The starting design is a 122-residue nanobody modelled against a lipoprotein from Bartonella.

Target sequence: MKKIIITTLLLCTAIVTAGCEKTYSVAEFKKDKKLMEEWNAKCGFAGTAKNCENLRLAQLELQKEYEANAEERIKRHNENMRKAKEEFFAEMEAEHKRRQAEIKKLKAEEKAKEQAEREAKERAEQNQNNN

Starting binder sequence: QVQLVESGGGLVQAGGSLRLSCAASGRTPGVLTMAWFRRAPGKEREFVAAISLLIGLTYYTDSVKGRFTISRDHAKNTVSLQMNSLRPEDTAVYYCAAGRRVSRRPERYGSWGQGTRVTVSA

Here is the predicted structure of the unmutated complex.
Amino acid sequence: MKKIIITTLLLCTAIVTAGCEKTYSVAEFKKDKKLMEEWNAKCGFAGTAKNCENLRLAQLELQKEYEANAEERIKRHNENMRKAKEEFFAEMEAEHKRRQAEIKKLKAEEKAKEQAEREAKERAEQNQNNN
Amino acid sequence: QVQLVESGGGLVQAGGSLRLSCAASGRTPGVLTMAWFRRAPGKEREFVAAISLLIGLTYYTDSVKGRFTISRDHAKNTVSLQMNSLRPEDTAVYYCAAGRRVSRRPERYGSWGQGTRVTVSA
Repeated sequence: MKKIIITTLLLCTAIVTAGCEKTYSVAEFKKDKKLMEEWNAKCGFAGTAKNCENLRLAQLELQKEYEANAEERIKRHNENMRKAKEEFFAEMEAEHKRRQAEIKKLKAEEKAKEQAEREAKERAEQNQNNN
Repeated sequence: QVQLVESGGGLVQAGGSLRLSCAASGRTPGVLTMAWFRRAPGKEREFVAAISLLIGLTYYTDSVKGRFTISRDHAKNTVSLQMNSLRPEDTAVYYCAAGRRVSRRPERYGSWGQGTRVTVSA
């Protein structure tokens, strides 16, 4: 398929000499504040030209984008706070478990030490009685 | 909830100038437009001017175009209305309003100031 250079007929360029104005897209308005200002002055509240429609759409889109970005920032902040709280409580729980495990280990070591001392004493007494 | 306080009204002779200010305080989420309306004795509130806070586009009723200028000061969170070449028919109580979108209809604005009186003598 050959690329068709759509008739570079800018319908306004070769034949029409009076007052022809380019129709700007919504995207073009969104990128160019001065263009928005110029057409806003022409359009007012009630202008019906295509550029006036596109200008109003550009304003609406910029507003929606602004509102959506604010909502996303709030959502991200709240999620970060939730994660920090979860990490804090998880760390506290892990420390508690570690402390309980260490206490259990120390008690088992003390019990094993007491048992070994009892067994050693019994062997010593048994050796004296056979003498 | 946003609180709006107008200032700058007074008595002035025809041809003179006044500058009104509107200070916004409190929570402003969703406030993207500030506007001025006026109410002449015995009449309903009518739209005077507005500014889109996000883009800075300005809007004027026909009778004030070229004479009044609406502007904003981000640092002070204020919107001003410079009124030049004042005429007796500009006499009114001027109100500041806040809302989401520019409109000539006063019911489209959710917050209002108490008003500041402007009297233009012949």

All structures and binding effects here are computed predictions, not experimental measurements. Numbering is sequential along each chain, with no antibody scheme.

The binder sits on a mostly helical surface. In CDR1, Leu32 rests against target Gln63, Tyr66 and Glu67. In CDR2, Leu54, Ile55 and Leu57 cover a patch including target Met36, Gln59 and Leu62, while Tyr59 hydrogen-bonds to target Gln59. In CDR3, Arg100 forms a salt bridge with target Glu67. Binder Tyr59, Val102, Arg104 and framework Phe47 gather around Phe45, on a target loop.

Problem 1. Binder Ser52 has no steady target contact, and Val102 touches target Phe45. Are S52N and V102P together a gain, a loss or a wash?

Solution. A predicted gain, and this variant becomes the baseline, the best design so far. Asn52 grazes target Gln59, and Pro102 stays against Phe45. The contacts change little; proline may stiffen CDR3 helpfully, but neither replacement is tested alone.

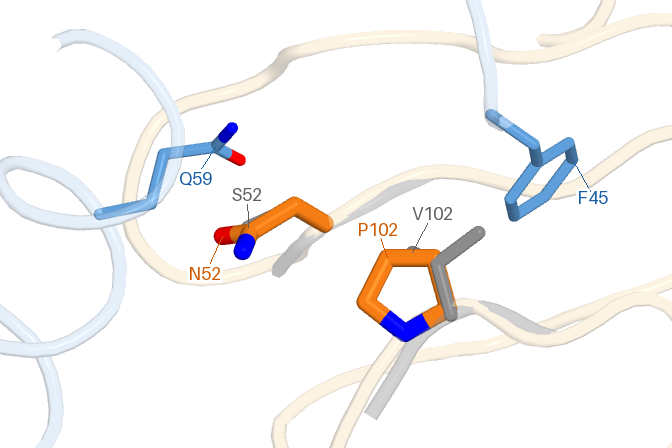
V102P and S52N are shown with old side chains in gray, new ones in orange, and target Phe45 and Gln59 in blue. These views use one predicted model apiece and draw its polar contacts as dashes; the text goes by what most predictions agree on, which may be fewer bonds.

Problem 2. Binder Asn52 and Ser103 brush target Gln59 and Phe45 respectively, and the Thr58 backbone hydrogen-bonds to target Asn40. Do N52L, T58D and S103G make the binder stickier?

Solution. No, it is predicted to be far less sticky, so the baseline stays. No reliable pose emerges. An added charge beside the interface or a more flexible CDR3 could be responsible.

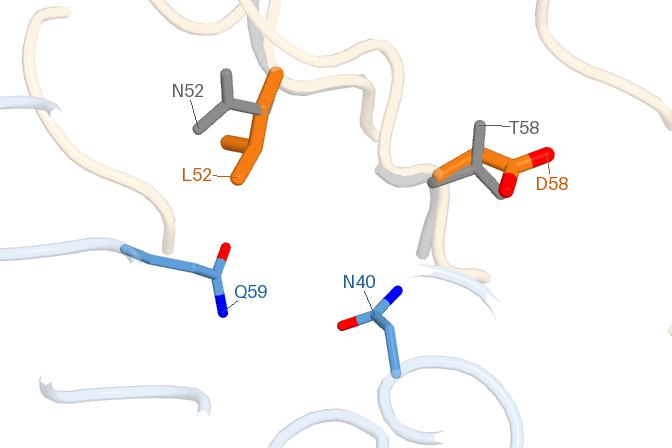
T58D and N52L are overlaid on the baseline pose beside target Asn40 and Gln59.

Problem 3. Binder Tyr59 hydrogen-bonds to target Asn40 and Gln59 and, like Pro102, touches target Phe45. Were the binder to carry Y59F and P102L, how would it fare?

Solution. It is expected to fare worse than the baseline, which stands. Binder Phe59 still meets Asn40 and Phe45, and Leu102 meets Phe45, but both hydrogen bonds vanish with the hydroxyl. That loss plausibly hurts, as may giving up the proline.

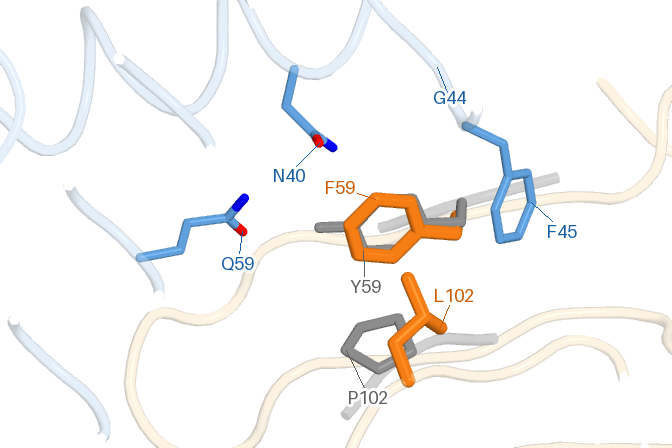
Y59F and P102L appear with target Asn40, Gly44, Phe45 and Gln59.

Problem 4. Binder Leu57 nestles among target Met36, Glu37, Asn40 and Gln59, while Arg101 leans on target Gln63. How do L57Y and R101L rate for binding?

Solution. Very harmful, by prediction, and both are dropped. The variant cannot be placed with confidence. Tyrosine may be too bulky for leucine's niche, and leucine may suit polar Gln63 less well than arginine does.

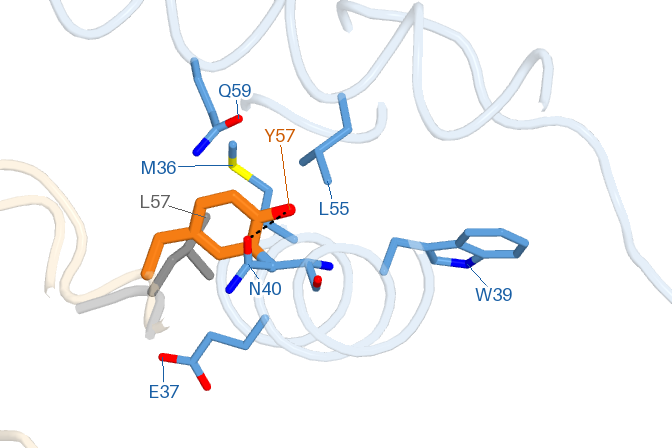
L57Y is shown among target Met36, Glu37, Trp39, Asn40, Leu55 and Gln59.

Problem 5. Binder Thr58 bonds through its backbone to target Asn40, while Pro102 and Arg104 touch target Phe45. Are T58N, P102F and R104Y a gain, a loss or a wash?

Solution. A large predicted loss, leaving the baseline unchanged. The new contacts are uncertain, though two more aromatic rings might crowd Phe45.

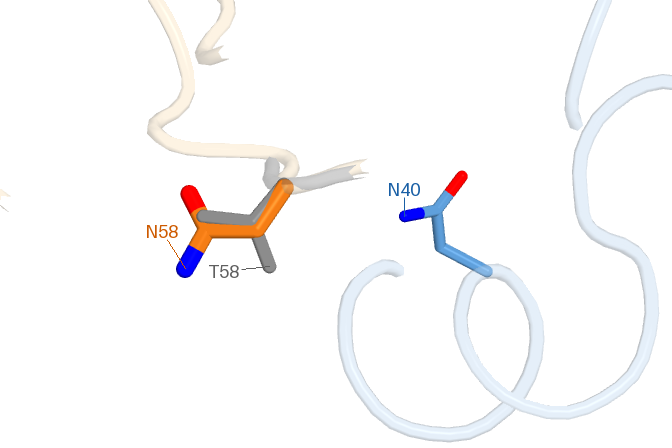
T58N is laid onto the baseline pose next to target Asn40.

Problem 6. Binder Leu32 now touches target Gln63 and Tyr66, and Arg104 lies against target Phe45. Do L32F and R104P make the binder stickier?

Solution. Yes, it is predicted to be stickier, and both replacements join the baseline. Phe32 reaches target Glu67 as well as Gln63 and Tyr66, and Pro104 keeps the Phe45 contact. Binder Leu54 picks up target Gln63 and Tyr59 picks up target Gly44, although Arg100 loses a backbone hydrogen bond to Gln63. Broader coverage of the helix, a stiffer CDR3, or both could explain the gain.

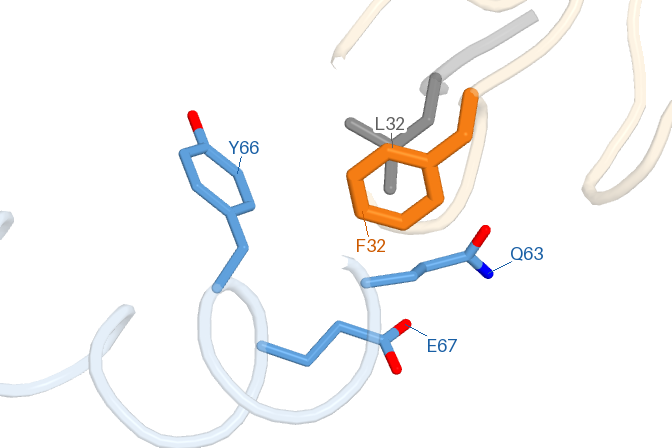
L32F appears beside target Gln63, Tyr66 and Glu67.

Problem 7. Binder Phe32 covers target Gln63, Tyr66 and Glu67. Ile55 touches target Met36, Gln59 and Leu62, with a backbone hydrogen bond to Lys33. How would a binder carrying F32V and I55D fare?

Solution. Far worse in the prediction, so the baseline is kept. There is no dependable pose, but valine offers less surface than a ring, and aspartate would probably be costly to bury beside nonpolar Met36 and Leu62.

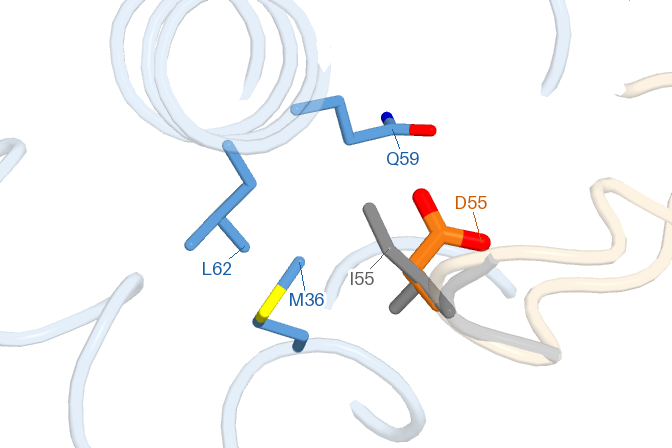
I55D is overlaid on the baseline pose near target Met36, Gln59 and Leu62.

Problem 8. Binder Arg100 pairs its charge with target Glu67, and Pro102 rests on target Phe45. How do R100H and P102I rate for binding?

Solution. They are predicted to be very harmful, and neither is kept. His100 hydrogen-bonds to target Gln63 and Glu67 and adds a backbone bond to Gln63, while Ile102 still touches Phe45. The salt bridge is gone, however. Bonds from a mostly neutral histidine may not make up for it, and losing the proline may also contribute.

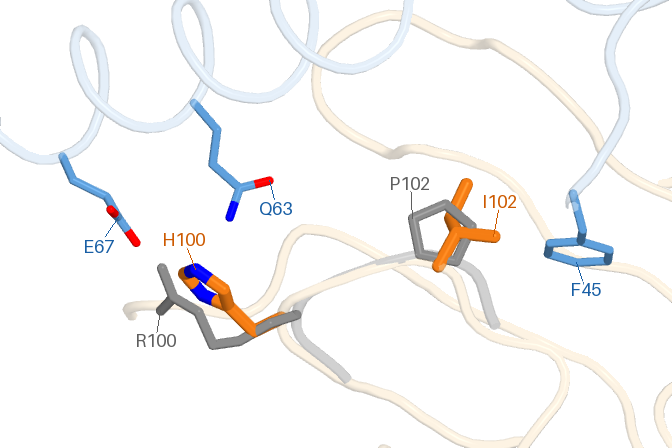
R100H and P102I are shown with target Phe45, Gln63 and Glu67.

Problem 9. Binder Phe32 lies against target Tyr66 and its neighbours, Ile55 against Met36, Gln59 and Leu62, and Pro102 against Phe45. Are F32H, I55E and P102W a gain, a loss or a wash?

Solution. A large computed loss, and the baseline holds. The pose is unresolved. As in trial 7, an acid at position 55 may suit the nonpolar patch poorly, but either accompanying replacement could also hurt.

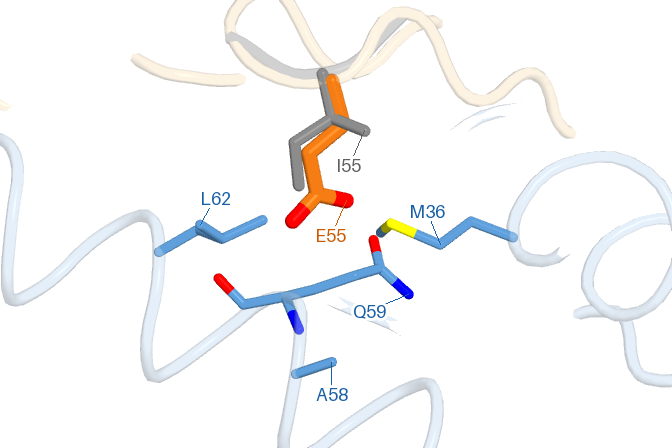
I55E is laid onto the baseline pose by target Met36, Ala58, Gln59 and Leu62.

Problem 10. Binder Phe32 spans target Gln63, Tyr66 and Glu67, and Leu57 meets target Met36, Glu37, Asn40 and Gln59. Do F32N and L57T make the binder stickier?

Solution. No, it is modelled as far less sticky, and the pair is discarded. No trustworthy contacts are available. Both side chains become smaller and more polar, which probably sacrifices buried nonpolar surface.

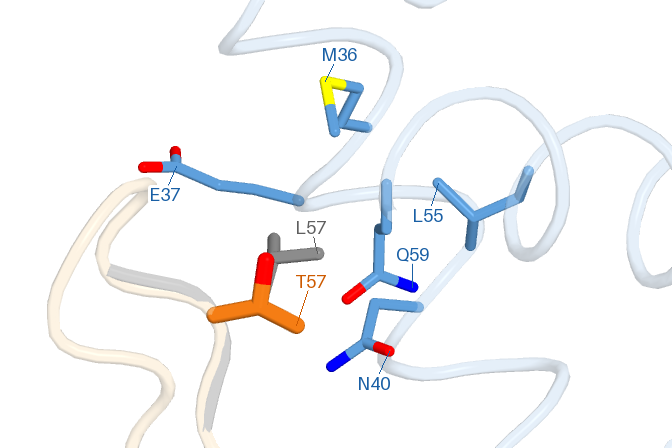
L57T is overlaid on the baseline pose among target Met36, Glu37, Asn40, Leu55 and Gln59.

Problem 11. Binder Phe32 and Leu54 share target Gln63 and Tyr66, Leu54 also reaches target Leu62, and Pro102 touches Phe45. Were the binder to carry F32Q, L54I and P102F, how would it fare?

Solution. It is expected to fare far worse, so the baseline remains. With no convincing pose, the cause is open. Losing the ring at 32, shifting the branch at 54 and adding bulk at 102 could each disturb the fit.

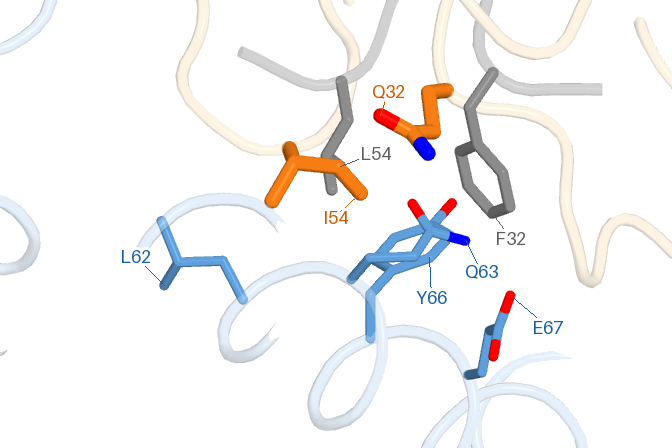
L54I and F32Q appear with target Leu62, Gln63, Tyr66 and Glu67.

Problem 12. Binder Tyr59 lies over target Asn40, Gly44 and Phe45 and hydrogen-bonds to Asn40 and Gln59, while Ser103 skims Phe45. How do Y59L and S103A rate for binding?

Solution. Very harmful, according to the prediction, and neither carries forward. The binder's placement is uncertain. Leucine supplies neither a flat ring nor a side-chain hydrogen bond, making it the likelier cause, though the trial does not isolate it.

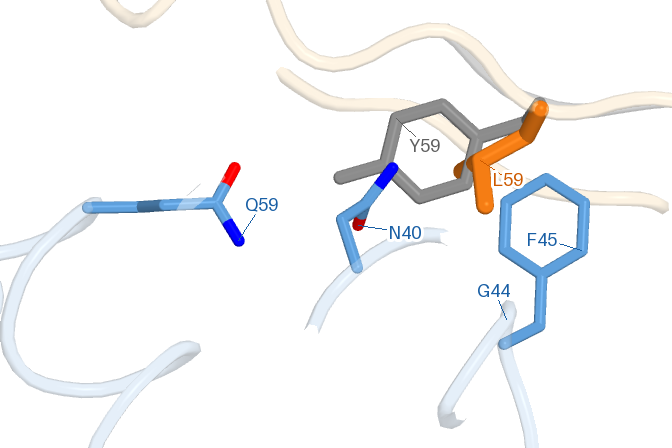
Y59L is laid onto the baseline pose beside target Asn40, Gly44, Phe45 and Gln59.

Problem 13. Binder Leu54 touches target Leu62, Gln63 and Tyr66, while Tyr59 links target Asn40 and Gln59 with the Phe45 loop. Are L54M and Y59T a gain, a loss or a wash?

Solution. A large predicted loss, so the baseline stays. No pose is reliable enough to explain it. Threonine may be too short to span tyrosine's contacts, and flexible methionine may settle less readily than leucine.

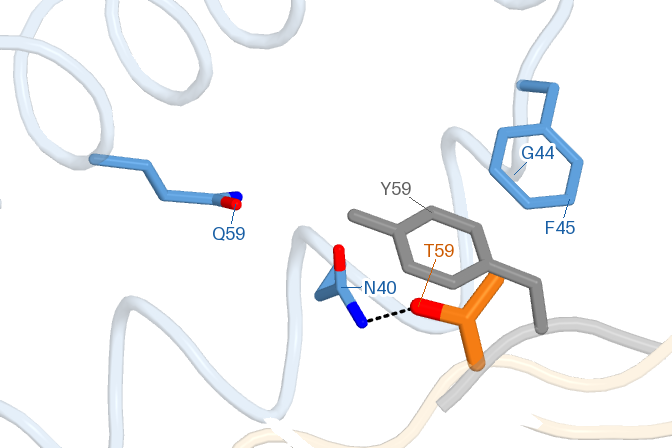
Y59T is shown with target Asn40, Gly44, Phe45 and Gln59.

Problem 14. Binder Phe32 and Leu54 both meet target Gln63 and Tyr66, and Leu57 sits by target Met36 and Asn40. Do F32Y, L54W and L57H make the binder stickier?

Solution. No, predicted binding is far weaker, and all three are set aside. The model finds no clear arrangement. Rings in place of both leucines may overcrowd the helices, so the hydroxyl added at 32 cannot be judged separately.

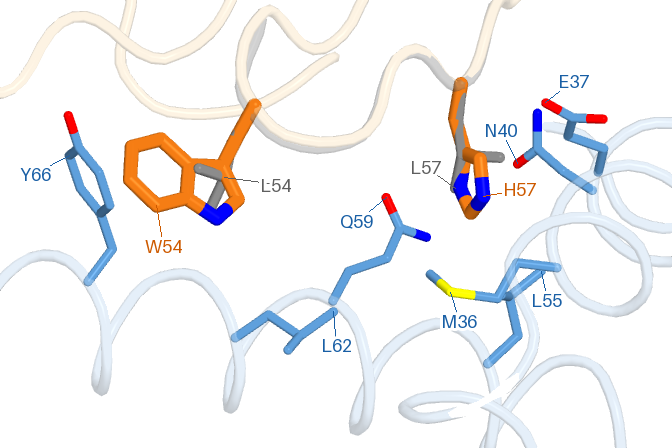
L57H and L54W are overlaid on the baseline pose near target Met36, Asn40, Gln59, Leu62 and Tyr66.

Problem 15. Binder Pro29 makes no lasting target contact. Ile55 touches target Met36, Gln59 and Leu62 and has a backbone bond to Lys33, while Tyr59 hydrogen-bonds to target Asn40 and Gln59. How would a binder carrying P29S, I55V and Y59W fare?

Solution. It is predicted to fare better and becomes the baseline. Trp59 covers target Asn40, Gly44 and Phe45, keeping the hydrogen bond to Asn40 but not to Gln59. Val55 only grazes Lys33, Met36 and Leu62, and Ser29 has no steady contact. A broader ring that still donates a hydrogen bond may help, but the contacts alone do not explain the gain or single out one replacement.

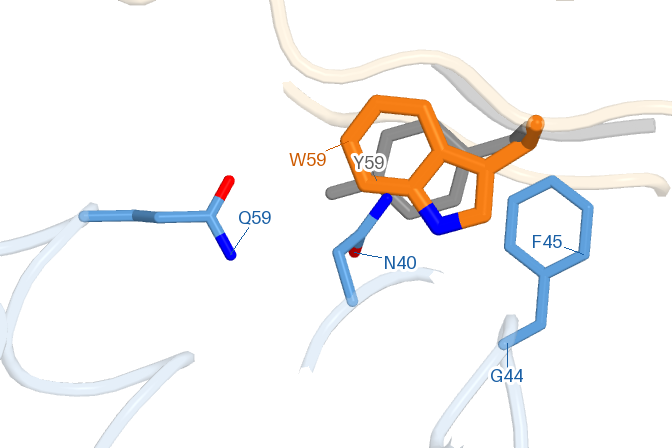
Y59W appears beside target Asn40, Gly44, Phe45 and Gln59.

The trial 15 variant is the best overall, carrying P29S, L32F, S52N, I55V, Y59W, V102P and R104P. Its predicted binding is far better than the starting design's. The modelled interface is moderately confident and leaves binder Arg72 near the like-charged target Lys33.

Final binder sequence: QVQLVESGGGLVQAGGSLRLSCAASGRTSGVFTMAWFRRAPGKEREFVAAINLLVGLTWYTDSVKGRFTISRDHAKNTVSLQMNSLRPEDTAVYYCAAGRRPSPRPERYGSWGQGTRVTVSA

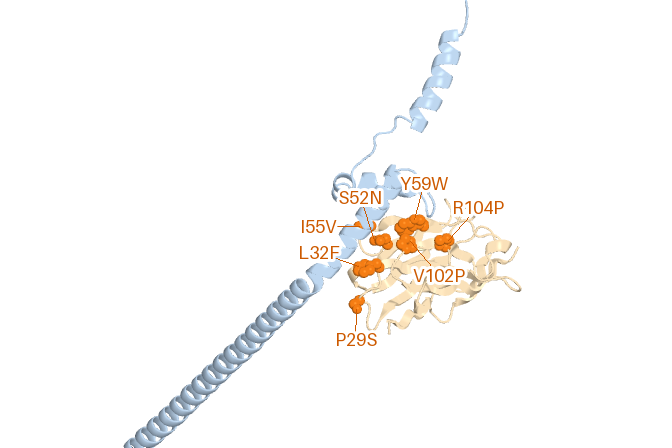
The final complex shows the target in pale blue and the binder in pale orange, with side chains that differ from the start as orange spheres.

Since every trial combines replacements, the preferences at single positions are inferences. Against the target's helices, the predictions favor phenylalanine at binder position 32 and leucine at 54 beside Tyr66, leucine at 57 by Met36 and Asn40, and arginine at 100 opposite Glu67. Position 55 accepts nonpolar isoleucine or valine, and Thr58 supplies a backbone bond to target Asn40. Around target Phe45, they favor an aromatic side chain at 59 that can hydrogen-bond to Asn40, with prolines at 102 and 104 alongside the unchanged binder Phe47. They disfavor acids at 55, small or polar residues at 32, rings or threonine at 57, nonaromatic residues at 59, loss of the charge at 100, and bulk at 102.